User: A phenylalanine in a loop is the only aromatic residue at this site on the target, the molecular chaperone DnaK from Rhizobium. How does the starting minibinder sit against it?

Target sequence: MNIVEIKTELEDRRRGLEKRLAMIDSDLGQELDDDSSDRAIETENDEVLIGLERSGREELKAILSALDRIEKGDFGRCVLCGGDIGEPRLAALPFTPYCVECARETAKA

Starting binder: SIPDEFFSRAKKMPDHKLLQDDYEYVSMYYDAYKKLRKEGYDDTAKEVIDMIGKVVELLIRYIKLLQ

Structure prediction before any mutation:
Amino acid sequence: MNIVEIKTELEDRRRGLEKRLAMIDSDLGQELDDDSSDRAIETENDEVLIGLERSGREELKAILSALDRIEKGDFGRCVLCGGDIGEPRLAALPFTPYCVECARETAKA
Amino acid sequence: SIPDEFFSRAKKMPDHKLLQDDYEYVSMYYDAYKKLRKEGYDDTAKEVIDMIGKVVELLIRYIKLLQ
């Protein structure tokens, strides 16, 4: 696993998430369509966009934290148990702070 | 599958920049999910598909609202 390559990948994902959030923010700012009188449809649109925004902000936070761990030399170690995070797991989830066992325990909450 | 439904719907909207960026993003994770399953990393694969499943479900709903 090449850390420089992982850092570049995380930075690319950050930019993509920032773009999505900006587009959602623009759409939410235009939520009052002057032609629309259907409150149920308007509420459904807002719920979908808010959900996408929340999801994007959560991932962005995880990415920024992972970039910080790269800078500090802590990347690849589980923040809960100190054990190594497996390379196949980091290849798929480079922003994860948890090994598979701790991730399982955290998901129970 | 839910990701396959999203891919099919997003292909029909090639000029929607947000959805095409989301297509690439979801596709990358879905490829990672399939590789993890093939190599026997089932717990991590489940994390990946659960993570993108939530976003993909919202994206499908968003596409339906655009149509």

Reply: It uses mainly its second and third helices, reaching from the target's Phe95 and Leu93 to the helices bearing Met23 and Leu52. All structures and binding effects here are computed predictions, not laboratory measurements. Each round compares one substitution with the parent sequence, the best design so far.

User: Is the L36W variant predicted to bind the target more strongly?

Reply: No, it is predicted to bind more weakly. Leu36, on binder helix 2, rests against target Pro88 and Ala92. Tryptophan keeps both and adds target Ala91, so the contacts alone don't explain the loss. Leucine stays.

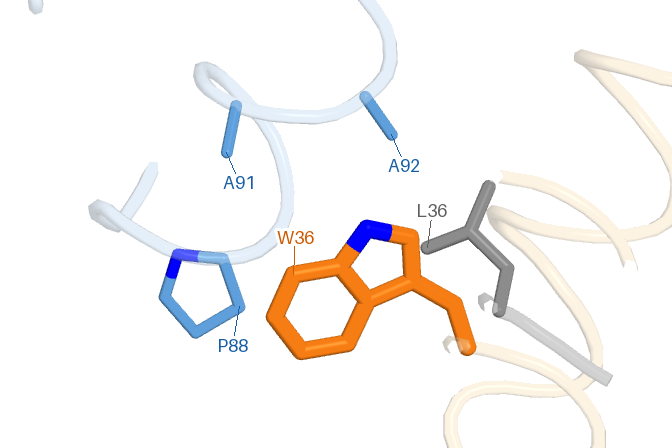
L36W beside target Pro88, Ala91 and Ala92, with the old side chain gray, the new one orange and target residues blue. Only one of the repeated predictions is pictured each time, with dashes for its possible hydrogen bonds; a bond that most other predictions lack is treated as absent in the text.

User: What would you expect V55D to do to the strength of binding, if anything?

Reply: Probably nothing, going by the prediction. Val55, on binder helix 3, only grazes target Arg20, Leu52 and Ser55. Aspartate gains a hydrogen bond to Ser55 but puts a negative charge near target Glu59, and the effects may cancel. Valine stays.

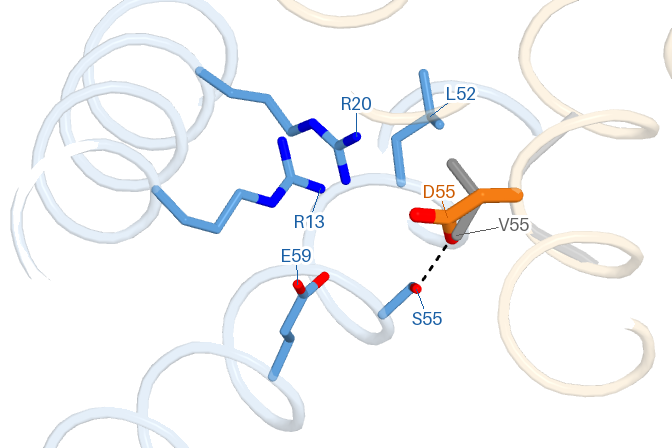
V55D with target Arg13, Arg20, Leu52, Ser55 and Glu59.

User: Tell me whether the R61N variant gains or loses affinity.

Reply: Neither; predicted affinity is about the same. Asparagine gives up this helix 3 position's salt bridge to target Glu44 while still touching target Val48. The bridge seems to contribute little, and the parent sequence stands.

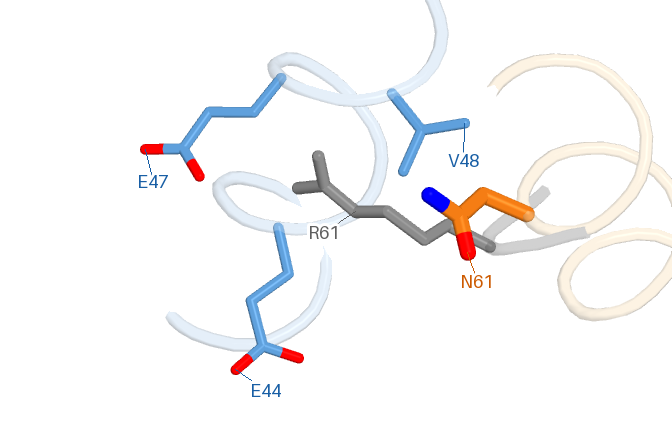
R61N with target Glu44, Glu47 and Val48.

User: Would you expect M51G to help this binder engage the target?

Reply: No, modelled engagement seems unaffected. Met51, on binder helix 3, lies against target Leu93 and Phe95, whereas glycine makes no lasting contact. That packing appears dispensable, though methionine is retained.

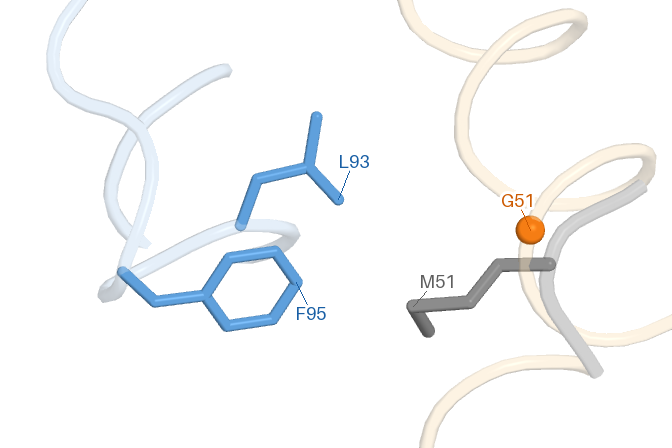
M51G with target Leu93 and Phe95.

User: True or false: V55L would boost the binder's affinity.

Reply: False; computed affinity stays level. Leucine skims the same target residues as valine, plus Arg13, without settling against any. The larger side chain finds no firm packing and is not adopted.

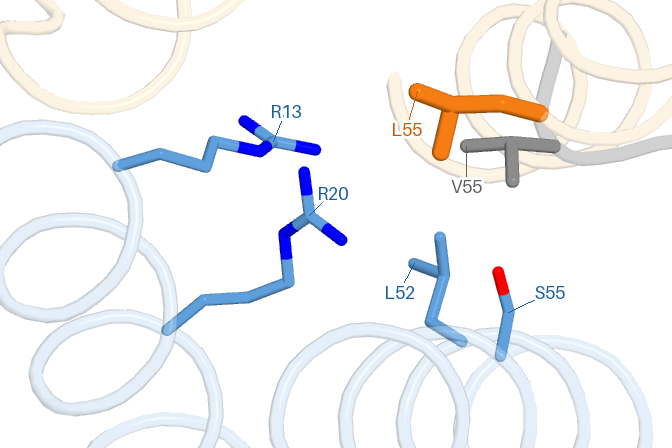
V55L with target Arg13, Arg20, Leu52 and Ser55.

User: Is the binder's V48F variant predicted to bind more strongly?

Reply: No, predicted binding is far weaker. The binder's Val48, on helix 3, sits against target Leu93, and phenylalanine touches Ala92 as well. The ring may be too bulky for the helix to seat well against this loop, so valine stays.

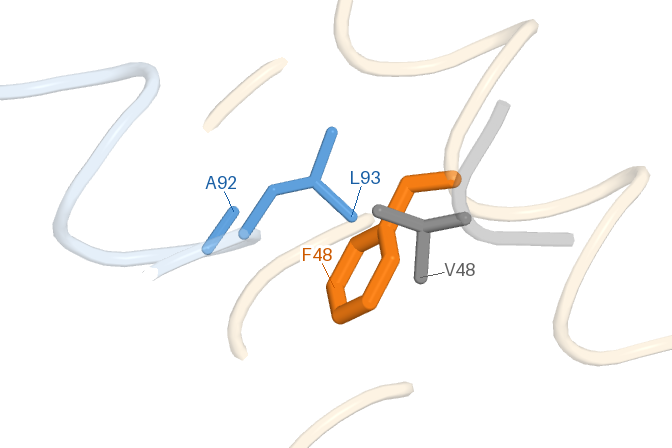
Binder V48F with target Ala92 and Leu93.

User: What effect, if any, would you expect from Y62R?

Reply: It is expected to strengthen binding. Tyr62, on binder helix 3, leans on target Val48 and Leu49. Arginine keeps the Leu49 contact and forms a salt bridge with target Asp27. Other contacts rearrange, with binder Tyr25 moving from target Arg13 to Arg20, so the new charge pair may be only part of the reason. Y62R enters the parent sequence.

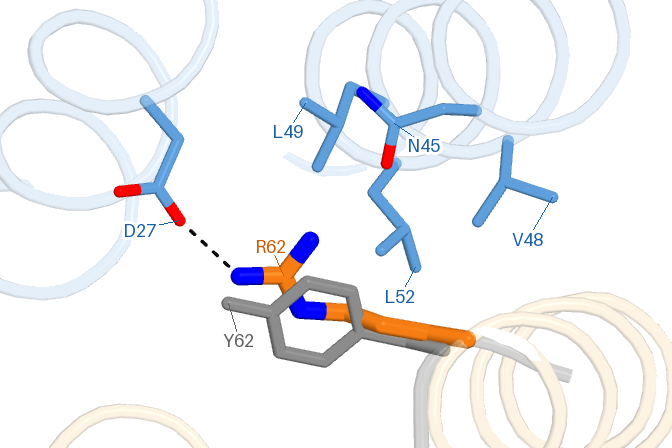
Y62R with target Asp27, Asn45, Val48, Leu49 and Leu52.

User: Tell me whether D22Y gains or loses affinity for the target.

Reply: It gains predicted affinity. Asp22, on binder helix 2, forms a salt bridge with target Arg20. Tyrosine instead lies against both Arg20 and target Leu52, while binder Asp21 switches its salt bridge from target Lys19 to Arg20. The likely benefit is more buried nonpolar surface with the arginine's charge still paired. D22Y is carried forward.

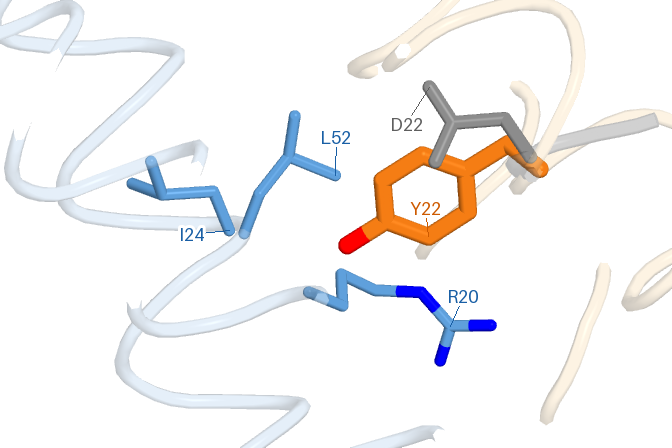
D22Y with target Arg20, Ile24 and Leu52.

User: Would you expect D21Q to help engagement?

Reply: No, engagement is predicted to be similar. Asp21, on binder helix 2, pairs with target Arg20 and touches Met23. Glutamine loses the charge pair but rests against target Lys19, Arg20 and Met23, which may compensate. Aspartate stays.

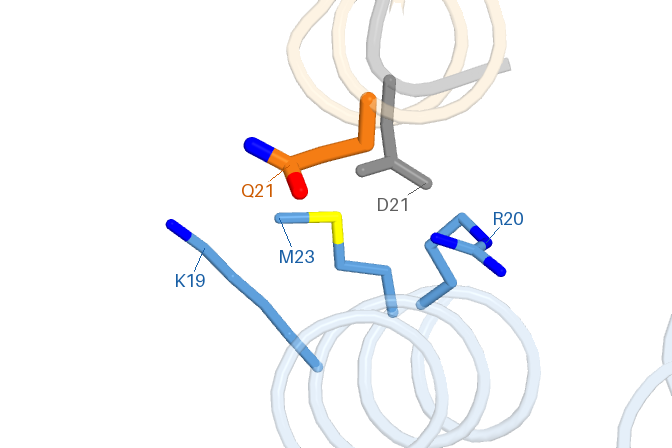
D21Q with target Lys19, Arg20 and Met23.

User: True or false: L18A would raise affinity.

Reply: False; predicted affinity falls sharply. In the parent sequence, Leu18 on helix 2 nestles against target Met23 and Ile24. Alanine scarcely reaches Met23, probably leaving this hydrophobic patch poorly covered. Leucine stays.

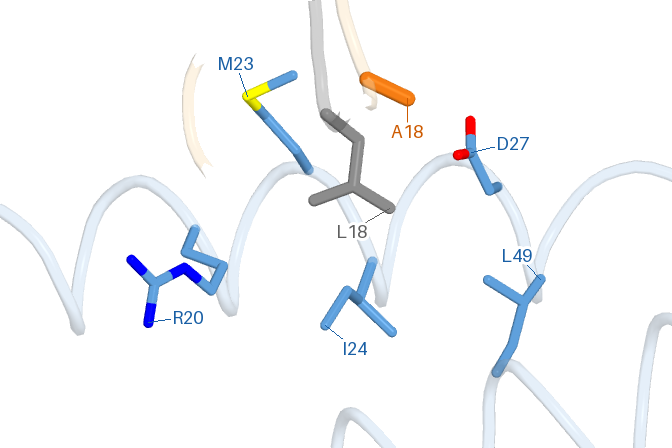
L18A with target Arg20, Met23, Ile24, Asp27 and Leu49.

User: Is the reversion R62Y predicted to bind more strongly?

Reply: No, predicted binding is comparable. Binder Arg62 has a salt bridge to target Asp27, a hydrogen bond to Asn45 and contact with Leu49. Tyrosine touches target Val48 and Leu49 and now also hydrogen bonds to Asp27. That bond may explain why arginine's earlier advantage does not recur with binder Tyr22 present. Arginine is retained.

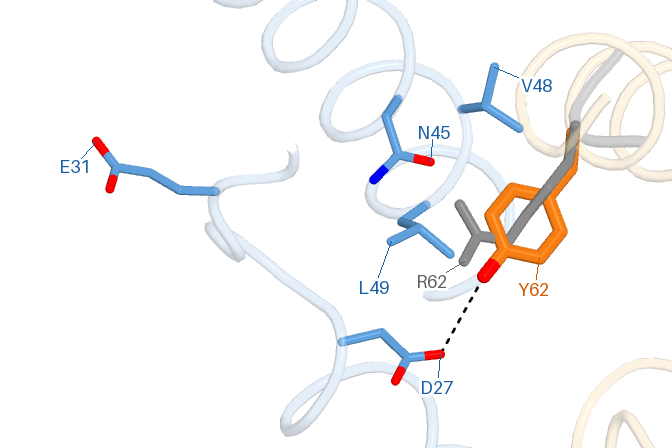
R62Y with target Asp27, Glu31, Asn45, Val48 and Leu49.

User: What would you expect D43W to do to binding?

Reply: Probably nothing, as modelled. Asp43, at the start of binder helix 3, touches target Val100 and pairs with Arg104. Tryptophan trades the salt bridge for packing against target Val100, Arg104 and Ala107, while binder Met51 loses contact with target Leu93. The parent sequence stands.

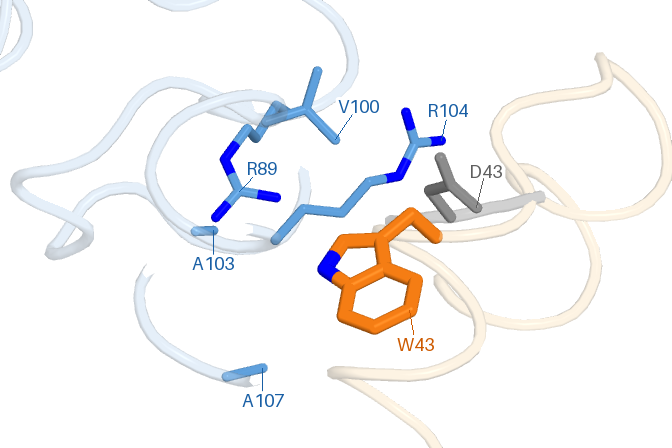
D43W with target Arg89, Val100, Ala103, Arg104 and Ala107.

User: Does the L65N variant gain or lose affinity?

Reply: Neither; computed affinity holds steady. Leu65, near the end of binder helix 3, meets target Glu44 and Asn45. Asparagine hydrogen bonds to Asn45, but binder Arg62 loses its own bond to that residue, suggesting an even exchange. Leucine stays.

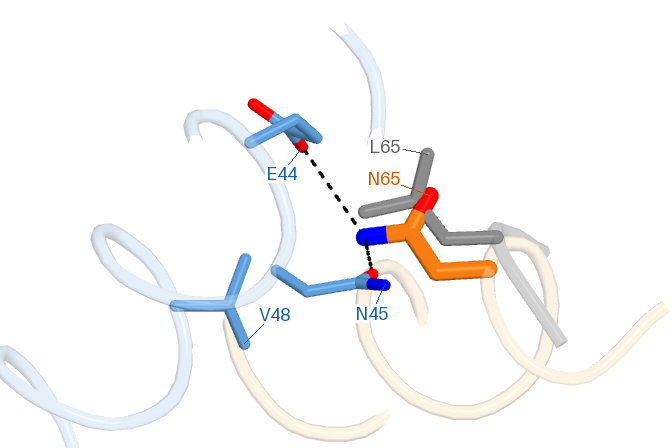
L65N with target Glu44, Asn45 and Val48.

User: Would you expect V48S to help the binder engage?

Reply: No, it is predicted to hinder engagement severely. Binder Val48 offers target Leu93 a nonpolar partner, and with serine the binder cannot be placed reliably, so its new contacts are unknown. Taken with V48F, this suggests the position needs a side chain both compact and hydrophobic. Valine stays.

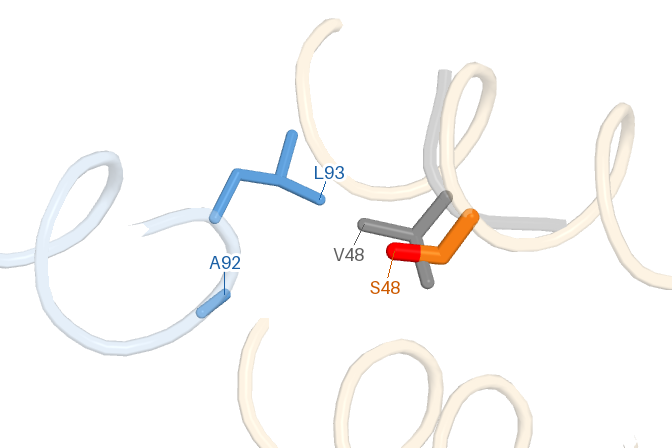
Binder V48S with target Ala92 and Leu93.

User: True or false: T44D would boost affinity for the target.

Reply: False; modelled affinity stays level. Thr44, on binder helix 3, hydrogen bonds to target Arg89. Aspartate makes a salt bridge there and picks up target Val100 as binder Asp43 lets go of it. Either polar partner seems to suit Arg89, and threonine is retained.

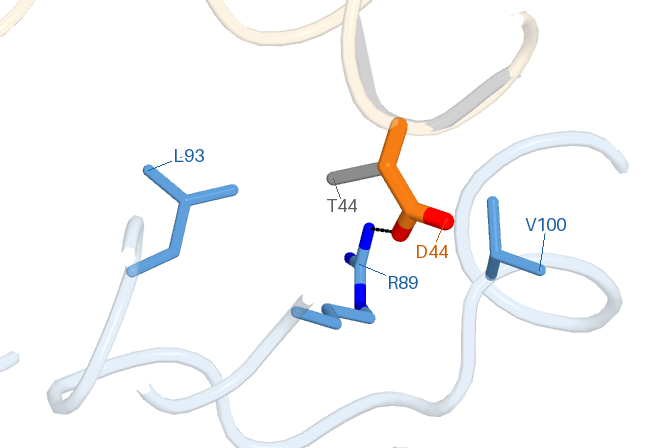
T44D with target Arg89, Leu93 and Val100.

User: Is the E47W variant predicted to bind more strongly?

Reply: No, it is predicted to bind far more weakly. Glu47, on binder helix 3, forms a salt bridge with target Arg89 and lies against Leu93. The variant has no dependable bound arrangement, so lost charge and added bulk are both possible causes. Glutamate stays.

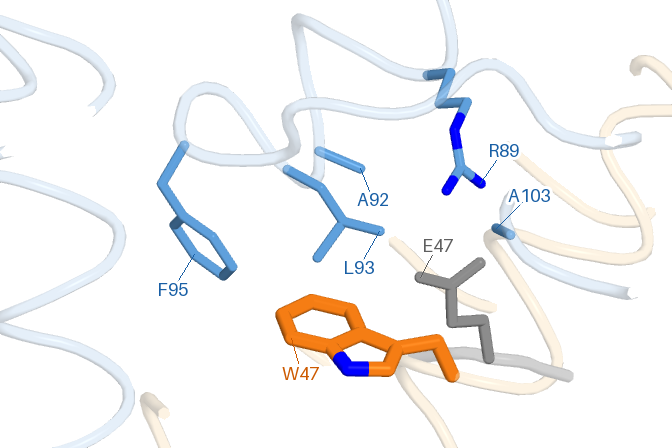
E47W, laid onto the parent sequence's pose, with target Arg89, Ala92, Leu93, Phe95 and Ala103.

User: How would you expect D43A to affect binding, if at all?

Reply: Little change is predicted. Alanine drops the salt bridge to target Arg104 and only brushes that residue and Val100. Together with D43W, this suggests a tolerant position. The parent sequence keeps aspartate.

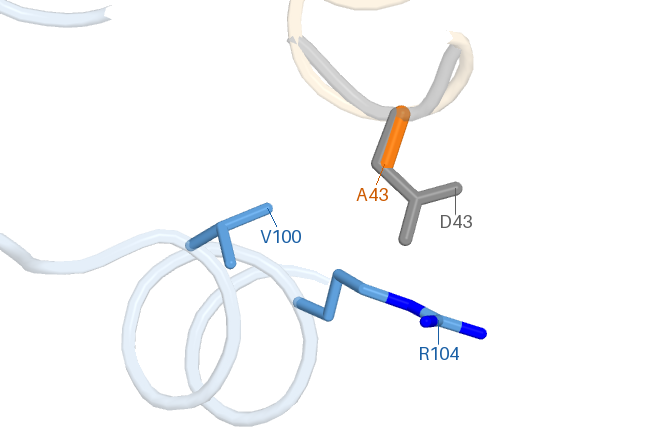
D43A with target Val100 and Arg104.

User: Tell me whether E47Q gains or loses affinity.

Reply: It loses a great deal of predicted affinity. Glutamine holds neither of glutamate's contacts with target Arg89 and Leu93. The binder shifts, and its Thr44 loses the hydrogen bond to Arg89. Since glutamine is nearly the same size as glutamate, the missing charge is the likely cause, which also fits E47W. Glutamate stays.

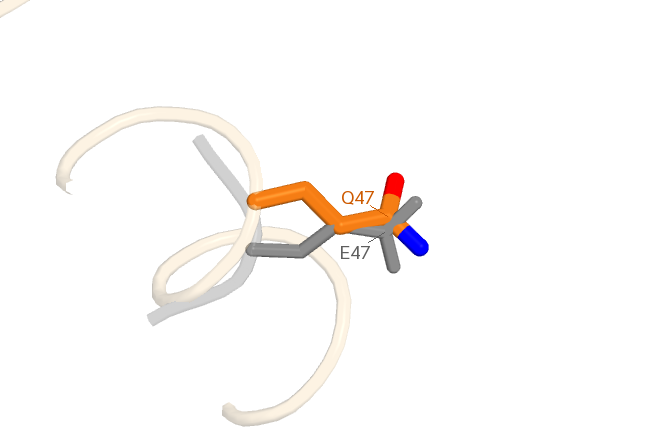
E47Q, with the parent binder laid onto the new pose and no target residue close enough to draw.

User: Would you expect L65I to help this binder engage the target?

Reply: No, predicted engagement is much the same. Isoleucine meets target Glu44 and Asn45 just as leucine does. As with L65N, this polar edge seems undemanding, and leucine stays.

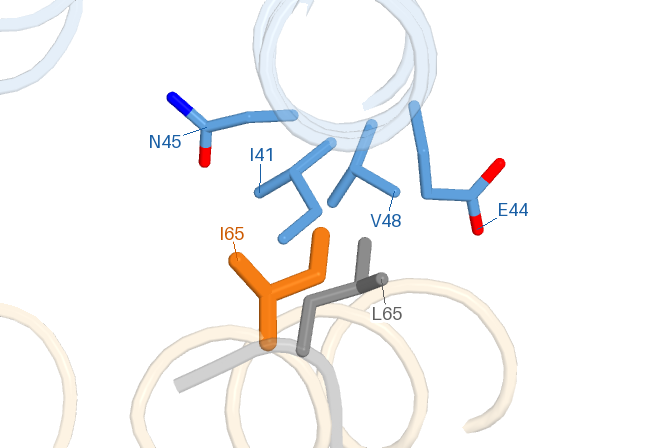
L65I with target Ile41, Glu44, Asn45 and Val48.

User: Which design comes out best overall?

Reply: The one carrying Y62R and D22Y. It is predicted to bind far better than the starting binder, and its interface is modelled with confidence.

Final binder: SIPDEFFSRAKKMPDHKLLQDYYEYVSMYYDAYKKLRKEGYDDTAKEVIDMIGKVVELLIRRIKLLQ

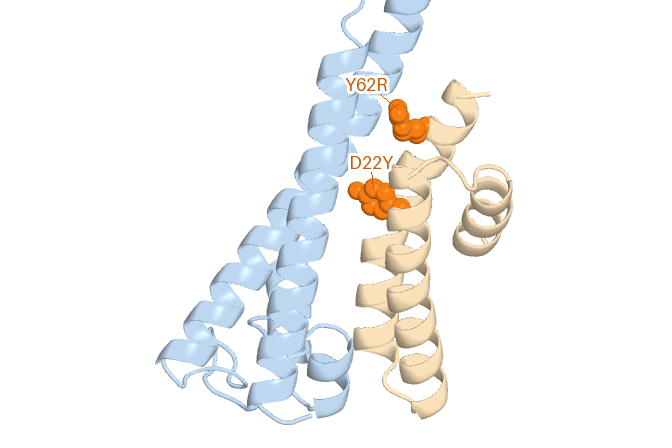
The whole final complex, with the target pale blue, the binder pale orange and the substituted Tyr22 and Arg62 side chains as orange spheres.

User: What does this target want from a binder?

Reply: The predictions favor three anchors on the binder. Position 18 needs a hydrophobic side chain long enough to cover target Met23 and Ile24, as leucine does. Position 47 appears to need a negative charge facing target Arg89. Position 48 suits a compact nonpolar residue, such as valine, against target Leu93.

They also favor tyrosine at binder position 22, spanning target Arg20 and Leu52, and a residue at 62 that reaches target Asp27 while touching Leu49. Arginine does this, and tyrosine does about as well once binder Tyr22 is present.

Binder positions 21, 43, 44, 51, 55, 61 and 65 tolerate the single substitutions tried, with no predicted gain, so an extra hydrogen bond or salt bridge is no guarantee of improvement. The changes to avoid are shrinking Leu18, removing the charge of Glu47, making the binder's Val48 bulky or polar, and putting tryptophan at position 36.